Engineer: The site mixes acidic and basic side chains with exposed hydrophobic ones, spread over helices, loops and strands. A binder has to cover it without stranding charges away from water. It belongs to an archaeal winged helix DNA-binding domain-containing protein, and the binder is an antibody Fv.

Target: MSTNQILDEIIKGTEKINSKVCSLNRSLLLALCYYFIDGIQFRELKTALNISDGNLSSNLRVLTKVDYLKEEETIMDKKKIKYFSITKSGKRELKKILNWMELINKLLEEDKNETEL

Starting design: VH: QVQLVQSGAEVKETGESLNISCKVSGNSLTFYQISWVRQMPGNGLEWMGRINPVSSGTNYRPSFQGHVTISADKSTSTAYLQWRSLKASDTAMYYCARFGVDFSRSYGEITAFDIWGQGTMVTVSS VL: EIVMTQSPLTLPVTPGAPASISCRSSQSVLAYDGLEDLDWYLQKPGQSPQLLIYLASNRDSGVPDRFSGSGSGTDFTLKISRVEAEDVGVYYCMQNLDDPDFGQGTRLEIK

The predicted pose of the binder on its target:
């Protein structure tokens, strides 16, 4: 793929990405929920992201509303445990974001190769 | 076994700089933060700020913003509390404390200062 | 910042008697996940603070069951059913919703 083709695909790719999830915190939330197959708790996410309770809850509500995350409950030792897991549609959106970032990385790799020549 | 080991007591004069340390050993938590807590002579506990040692992200109580700097060195698992210019009112005991999510301890339970350092006494004379 | 107000500030207790410490926050410490971000710490004479109770009512590992925490919203209580000599020290409540705030401390003393 030529450098001009890579640039063209990067620009076109911005139209395919859901702008509601293409932010640092929301993309990171999708990635964390993807990595933790069995789900991840609110407090774990809050500690990992080092953000306020209100900031985290607002982002999670957006992602659950668009069906990229699912809030679930289970009972362990008579305590309710709430956790978040990524949905099939969330995984597809995360892959779109990652593919778009990979195109940008390919552009940087093309620059290195041209410099060596 | 998790331990937080702090550097030794300091006797300083106003205007001097100081860097005290908190070394973390045996930590098994995936996500954790290190906080610094001040205790002035005869007074209660006061949270100063924290650091996420992975991201180096910090948060400060507004009254300490700009007066102290919190940093960490990942390679040595050590957090630092630094002053560029000490004041007599900085005379206090300083604790570091771990805050984190412990997946191994309980279901749905978490997040307190579960491990504390032994404290570093800082005495600042004018 | 949330103002945490403890009462009493000094609590003399006869050995074997119950003790109760109140903690009041200037605003709710209820987190989005429905848990109360309120902890209790004990600082024994000459020692670092140690965790007693987290999330309002859960005892940390190794804390005797004579200690109990309760409350919700803005009003919280730590109770000791039978005070022992080893319980002497200063008790702090702390909110930890976002950035922590400690109460002033309650000094428990044996009469």
């Amino acid at each position: 793929m030529s450098t001009n083709q890579i640039l063209d695909e990067i620009i076109k790719g911005t139209e395919k990405i859901n702008s509601k999830v293409c932010s640092l915190n929301r993309s990171l939330l999708l990635a964390l929920c993807y990595y933790f197959i069995d789900g991840i708790q609110f407090r774990e996410l809050k500690t990992a992201l080092n953000i306020s309770d209100g900031n985290l809850s607002s982002n999670l509500r957006v992602l659950t509303k668009v069906d990229y995350l699912k809030e679930e409950e289970t009972i362990m030792d008579k305590k309710k445990i709430k956790y978040f897991s990524i949905t099939k549609s969330g995984k597809r959106e995360l892959k779109k974001i990652l593919n778009w970032m990979e195109l940008i990385n390919k552009l940087l790799e093309e620059d290195k190769n041209e410099t060596e020549l | 076994q998790v331990q937080l080991v702090q550097s030794g007591a300091e006797v300083k004069e106003t205007g001097e700089s100081l860097n005290i340390s908190c070394k973390v050993s045996g930590n098994s938590l995936t996500f954790y933060q290190i906080s610094w807590v001040r205790q002035m002579p005869g007074n209660g506990l006061e949270w100063m700020g924290r650091i996420n040692p992975v991201s180096s992200g910090t948060n400060y109580r507004p009254s300490f913003q700009g007066h102290v700097t919190i940093s960490a060195d990942k390679s040595t698992s050590t957090a630092y509390l630094q002053w560029r210019s000490l004041k007599a009112s900085d005379t206090a005991m300083y604790y570091c404390a771990r805050f984190g999510v412990d997946f191994s301890r309980s279901y749905g339970e978490i997040t307190a200062f579960d491990i504390w350092g032994q404290g570093t006494m800082v005495t600042v004379s004018s | 910042e949330i103002v945490m107000t403890q009462s009493p500030l000094t609590l003399p207790v006869t050995p074997g008697a119950p003790a109760s410490i109140s903690c009041r926050s200037s605003q709710s410490v209820l987190a989005y996940d429905g848990l109360e971000d309120l902890d209790w710490y004990l600082q024994k004479p000459g020692q670092s603070p140690q965790l007693l109770i987290y999330l309002a009512s859960n005892r940390d590992s190794g804390v005797p069951d004579r200690f109990s925490g309760s409350g919700s919203g803005t009003d919280f209580t730590l109770k000791i059913s039978r005070v022992e000599a080893e319980d002497v020290g200063v008790y702090y409540c702390m909110q930890n919703l976002d950035d922590p705030d400690f109460g002033q401390g309650t000094r428990l003393e044996i009469k």

Analyst: Every structure and change in binding here is computed, not measured. H: and L: mark the heavy and light chains, each numbered sequentially, and residues without a prefix are the target's. Each step is compared with the working design, the best so far.

Engineer: Does H:F99L+H:V101G leave binding unchanged?

Analyst: No, predicted binding goes down. Both sit in CDR-H3, where H:Val101 rests against Glu44 and H:Phe99 grazes Thr47. The variant has no reliable pose, so I can only infer that the smaller residues leave this helix less well covered. The starting design stays.

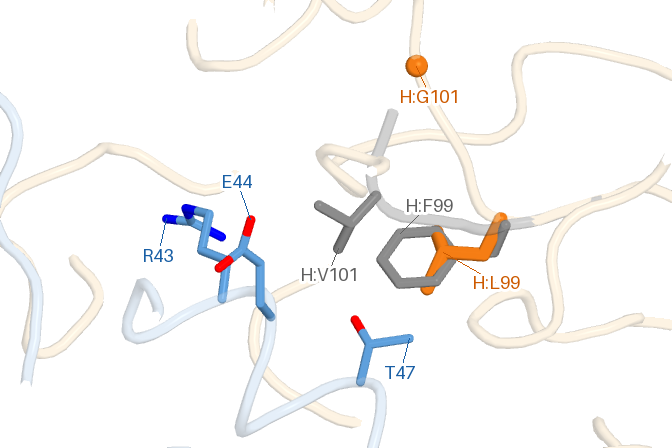
H:V101G+H:F99L laid onto the earlier pose near Arg43, Glu44 and Thr47, with old side chains gray, new ones orange and target residues blue. Each close-up shows one of several predicted models, with close polar atoms joined by dashes; the discussion ignores those that don't recur across predictions.

Engineer: Is the interaction likely to be reinforced by L:L35M+L:L55V?

Analyst: No, it is likely undermined, so we drop both. L:Leu35 in CDR-L1 lies against Arg43, which L:Leu55 in CDR-L2 just brushes. The replacements stay hydrophobic, so shape may matter, but the new placement is too uncertain to tell.

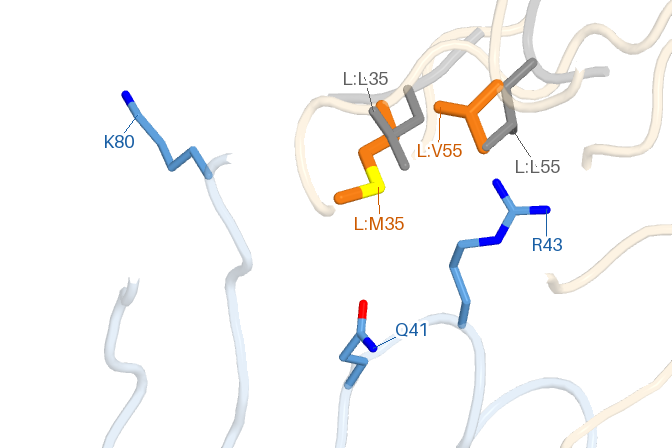
L:L35M+L:L55V with target Gln41, Arg43 and Lys80.

Engineer: Explain what H:T111V+L:Y32P does to binding.

Analyst: It is predicted to impair binding severely, and is not kept. H:Thr111 in CDR-H3 contacts Arg43. L:Tyr32 in CDR-L1 covers Phe42, Ser57 and Arg61 while its backbone hydrogen-bonds to Asp53. No dependable pose emerges, but proline removes an aromatic ring and a backbone NH, and valine removes a hydroxyl. Either could be costly.

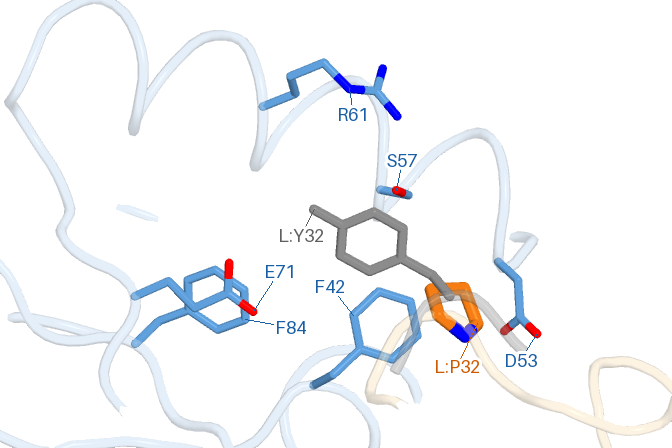
L:Y32P with target Phe42, Asp53, Ser57 and Arg61.

Engineer: Evaluate H:E109G+L:A31S: better binder, worse or equivalent?

Analyst: Better, by prediction, and it becomes the working design. In CDR-L1, L:Ala31 hardly reaches Arg43 and Asp53, whereas serine hydrogen-bonds to Asp53. A small hydroxyl suits a carboxylate. In CDR-H3, H:Glu109 has no steady partner, and glycine only skims Lys79, but it may let the loop resettle: the H:Gly108 backbone now bonds to Gln41, and H:Tyr107 leaves Ile81. L:Asp33 also reaches Lys82. Either mutation could supply the gain.

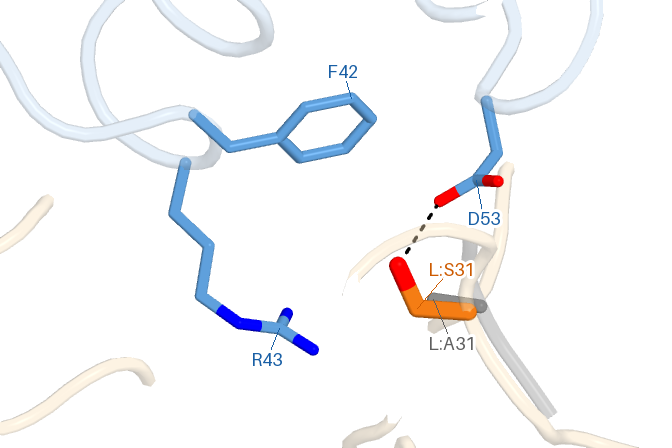
L:A31S with target Phe42, Arg43 and Asp53.

Engineer: What affinity change is expected for L:S31G+L:N96K?

Analyst: A large predicted decrease, so we keep neither. Glycine lacks the hydroxyl that bonds to Asp53. L:Asn96 in CDR-L3 sits at the edge of Lys46, where another lysine could be repelled. Both explanations are inferences, since the variant cannot be placed with confidence.

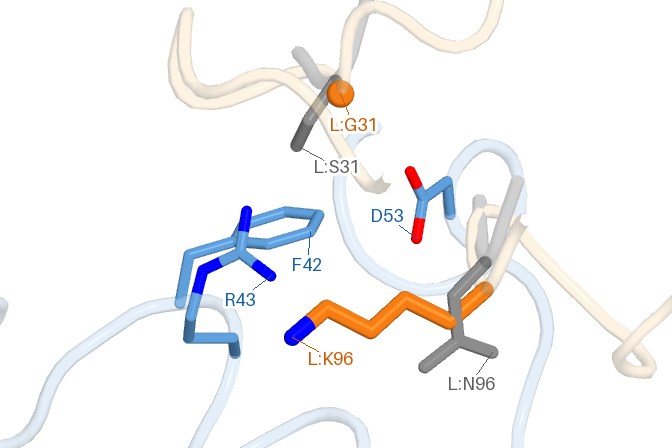
L:S31G+L:N96K with target Phe42, Arg43 and Asp53.

Engineer: Does H:S106H+L:L55P leave binding unchanged?

Analyst: No, modelled binding falls, and the working design stands. H:Ser106 in CDR-H3 hydrogen-bonds to Asp77, while histidine finds no lasting contact. L:Leu55, which now leans on Lys79, becomes a proline that merely grazes Arg43. The H:Gly108 bond to Gln41 goes too. Together they seem to loosen the hold around Asp77 and Lys79.

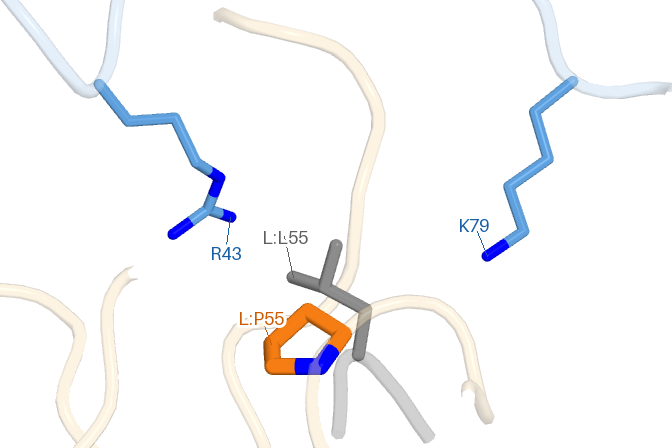
L:L55P with target Arg43 and Lys79.

Engineer: Is the interaction likely to be reinforced by L:D33H+L:L97D?

Analyst: No, it is likely undermined badly, and we discard the pair. L:Asp33 in CDR-L1 forms a salt bridge with Arg43 and touches Phe42 and Lys82. L:Leu97 in CDR-L3 lies against Asp53, its backbone bonded to Lys46. There is no trustworthy new pose, but the mutations would take an acid away from an arginine and put one beside an aspartate, both plausible penalties.

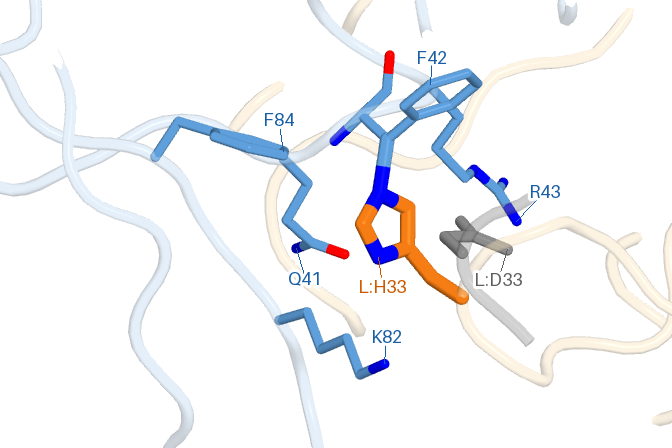
L:D33H with target Phe42, Arg43 and Lys82.

Engineer: Explain what H:F103Y+H:G108I does to binding.

Analyst: It enhances predicted binding, and both CDR-H3 mutations carry forward. H:Phe103 rests on Gln41 and Glu44, and tyrosine keeps that fit while adding hydrogen bonds to both. H:Gly108 offers only backbone bonds, to Gln41 and Asp77. Isoleucine keeps the Gln41 bond and nestles against Asp77, Lys79 and Ile81. L:Leu35 and L:Ser57 also engage Lys79. The hydroxyl suits its polar neighbors and the isoleucine appears to fill spare room, though their shares cannot be separated.

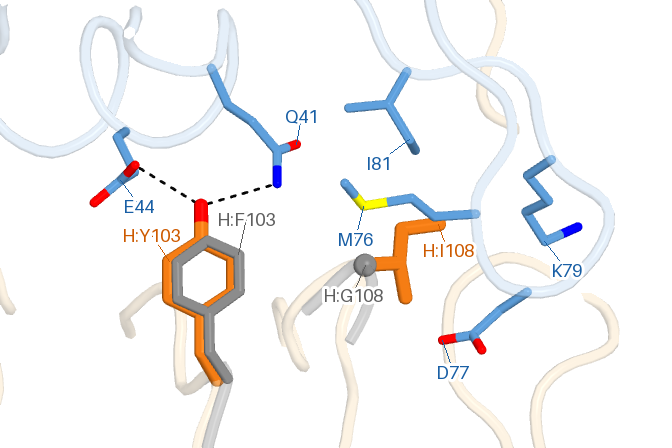
H:G108I+H:F103Y with target Gln41, Glu44, Asp77, Lys79 and Ile81.

Engineer: Evaluate H:F31L+L:S31K: better, worse or equivalent?

Analyst: A much worse binder in the prediction, so it is set aside. H:Phe31 in CDR-H1 spans Leu32, Phe36, Thr47 and Ala48, a largely hydrophobic patch. Leucine touches Glu44 but gives up Leu32 and Thr47. L:Lys31 replaces the serine's hydrogen bond with a salt bridge to Asp53, yet comes close to the like-charged Lys46. Meanwhile Arg43 gains hydrogen bonds from CDR-H3 but loses its salt bridges to L:Asp33 and L:Asp37. The new ion pair may come at the expense of established ones.

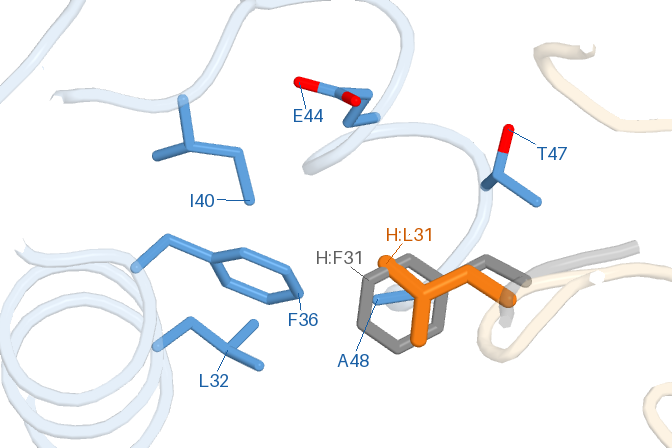
H:F31L with target Leu32, Phe36, Glu44, Thr47 and Ala48.

Engineer: What affinity change is expected for L:S31V+L:L97I?

Analyst: A steep computed decrease, and the working design is retained. L:Val31 touches Phe42 and Asp53 but has no hydroxyl for the carboxylate. L:Ile97 makes a backbone bond with Asp53 in place of leucine's side-chain contact there and its backbone bond to Lys46. L:Tyr32 also loses its bond to Asp53. Branching so near the backbone may disturb the fit around that aspartate.

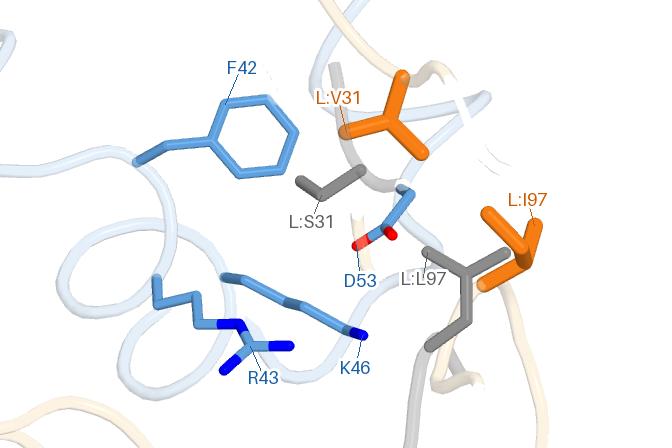
L:S31V+L:L97I with target Phe42, Arg43, Lys46 and Asp53.

Engineer: Does H:V101I+L:S31A leave binding unchanged?

Analyst: No, binding is predicted to drop, so neither stays. Isoleucine meets Arg43 and Glu44 just as H:Val101 does, while the return to alanine removes the hydrogen bond to Asp53. L:Asp37 also moves away from Asp53, which should ease repulsion. The missing hydroxyl is the likelier cause, though the larger isoleucine may contribute.

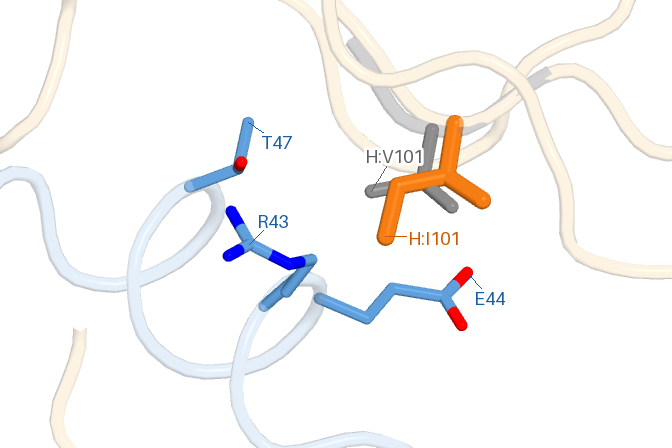
H:V101I with target Arg43, Glu44 and Thr47.

Engineer: Is the interaction likely to be reinforced by H:Q33N+L:D33W?

Analyst: No, it is likely weakened greatly, and we leave both out. H:Gln33 in CDR-H1 hydrogen-bonds to Asn50 and the Thr47 backbone, whereas the shorter asparagine scarcely reaches Thr47. L:Trp33 spreads over Phe42, Ser57, Leu60, Arg61 and Phe84 and bonds to Glu71, but forfeits the Arg43 salt bridge. The pose shifts, and H:Arg50 and H:Asn59 both release Asn50. The broad new surface apparently cannot repay the lost polar anchors.

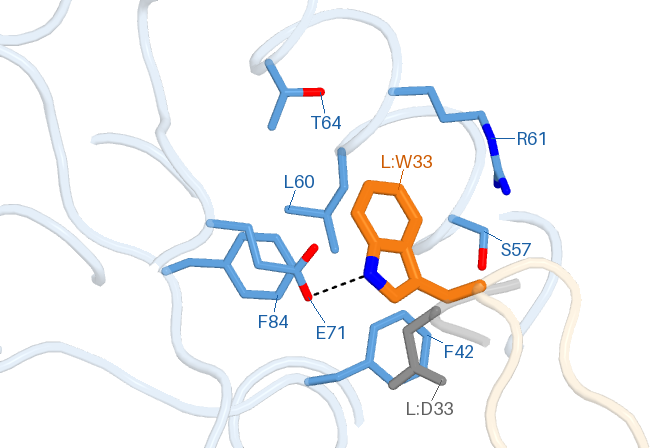
L:D33W with the old binder laid onto the new pose, near target Phe42, Ser57, Leu60, Arg61, Glu71 and Phe84.

Engineer: Explain what L:Y32L+L:D33T does to binding.

Analyst: It sharply impairs modelled binding, so the working design holds. L:Tyr32 lies on Phe42 and Ser57 and now hydrogen-bonds to Glu71 and Lys82 as well as Asp53. Leucine holds only Asp53. L:Thr33 still touches Phe42 and Lys82 but cannot form the Arg43 salt bridge. L:Asp37 loses its bridges to Arg43 and Lys46, and L:Ser31 its bond to Asp53. CDR-H3 picks up bonds to Arg43, seemingly too little to offset the damage across CDR-L1.

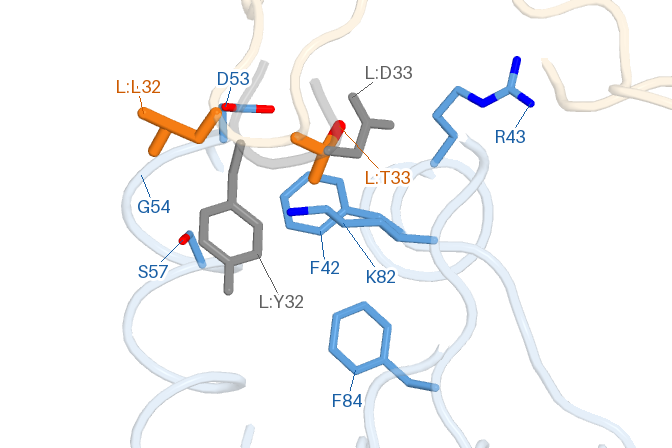
L:Y32L+L:D33T with target Phe42, Arg43, Asp53, Ser57 and Lys82.

Engineer: Evaluate H:G57S+H:Y107G: better, worse or equivalent?

Analyst: A better predicted binder, and our new working design. H:Gly57 in CDR-H2 is only loosely near Asn50. Serine settles against it and hydrogen-bonds through both side chain and backbone, a good match for an amide. H:Asn52 also gains a bond to the Ala48 backbone. H:Tyr107 by now only skims Met76 and Asp77, as does glycine, so the ring seems dispensable. The contacts point to the serine, although a freer CDR-H3 might help too.

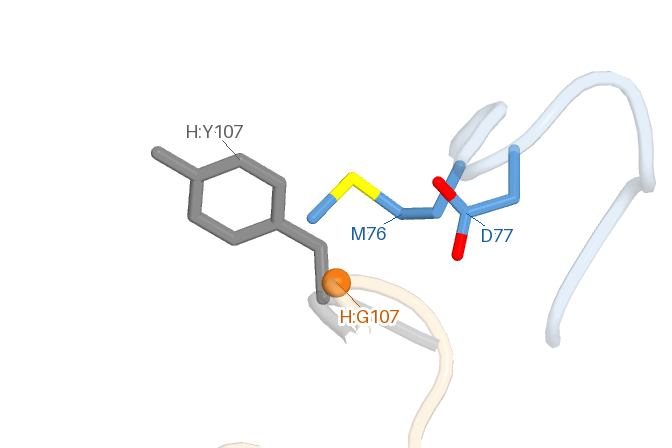
H:Y107G with target Met76 and Asp77.

Engineer: What affinity change is expected for H:F31Y+L:D98L?

Analyst: A large expected decrease, so neither is adopted. H:Tyr31 keeps Phe36 and Ala48 but loses Leu32, perhaps because its hydroxyl fits that nonpolar spot poorly. L:Asp98 in CDR-L3 touches Ser52 and bonds to the Asp53 backbone, while leucine makes no stable contact. H:Ser57 also loses part of its hold on Asn50.

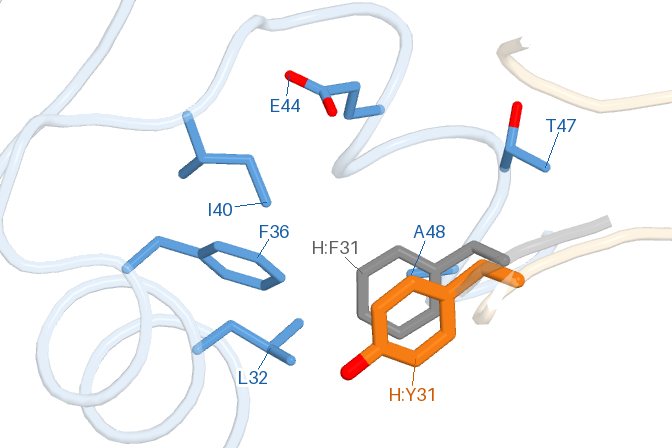
H:F31Y with target Leu32, Phe36 and Ala48.

Engineer: Which design comes out best overall?

Analyst: The one carrying H:G57S+H:F103Y+H:Y107G+H:G108I+H:E109G+L:A31S. It is predicted to bind far better than the start, with a confidently modelled interface.

Final design: VH: QVQLVQSGAEVKETGESLNISCKVSGNSLTFYQISWVRQMPGNGLEWMGRINPVSSSTNYRPSFQGHVTISADKSTSTAYLQWRSLKASDTAMYYCARFGVDYSRSGIGITAFDIWGQGTMVTVSS VL: EIVMTQSPLTLPVTPGAPASISCRSSQSVLSYDGLEDLDWYLQKPGQSPQLLIYLASNRDSGVPDRFSGSGSGTDFTLKISRVEAEDVGVYYCMQNLDDPDFGQGTRLEIK

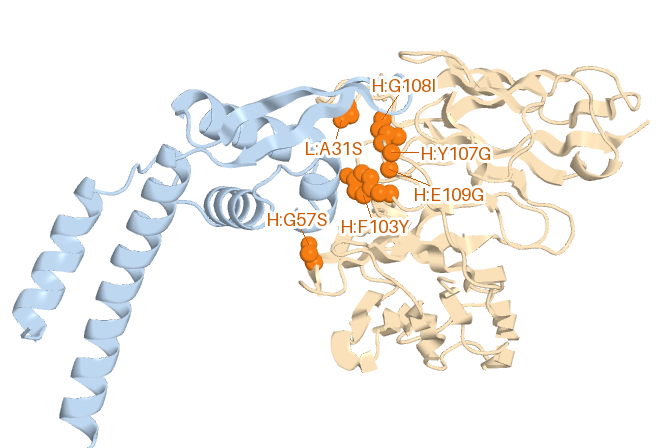
The whole final complex, with the target pale blue, the binder pale orange and side chains that differ from the start as orange spheres.

Engineer: What does this target want from a binder?

Analyst: Mutations come in pairs here, so each single preference is an inference. The predictions favor acids at L:33 and L:37 facing Arg43, with L:Asp37 also serving Lys46. Around Asp53 they favor a small hydroxyl at L:31, leucine at L:97 and aspartate at L:98, with L:Tyr32 reaching across Phe42 to Glu71. Asn50 is best met by hydrogen-bonding side chains: H:Gln33, H:Arg50, H:Ser57 and H:Asn59.

They also favor phenylalanine at H:31 on the Leu32 and Phe36 patch. In CDR-H3 they favor valine at H:101 against Arg43 and Glu44, tyrosine at H:103 beside Gln41, serine at H:106 for Asp77, and isoleucine at H:108 against Lys79 and Ile81, with glycine accepted on either side.

They disfavor removing the acid at L:33, the ring at L:32 or the hydroxyl at L:31, placing lysine near Lys46, and trading established hydrogen bonds and salt bridges for bulk.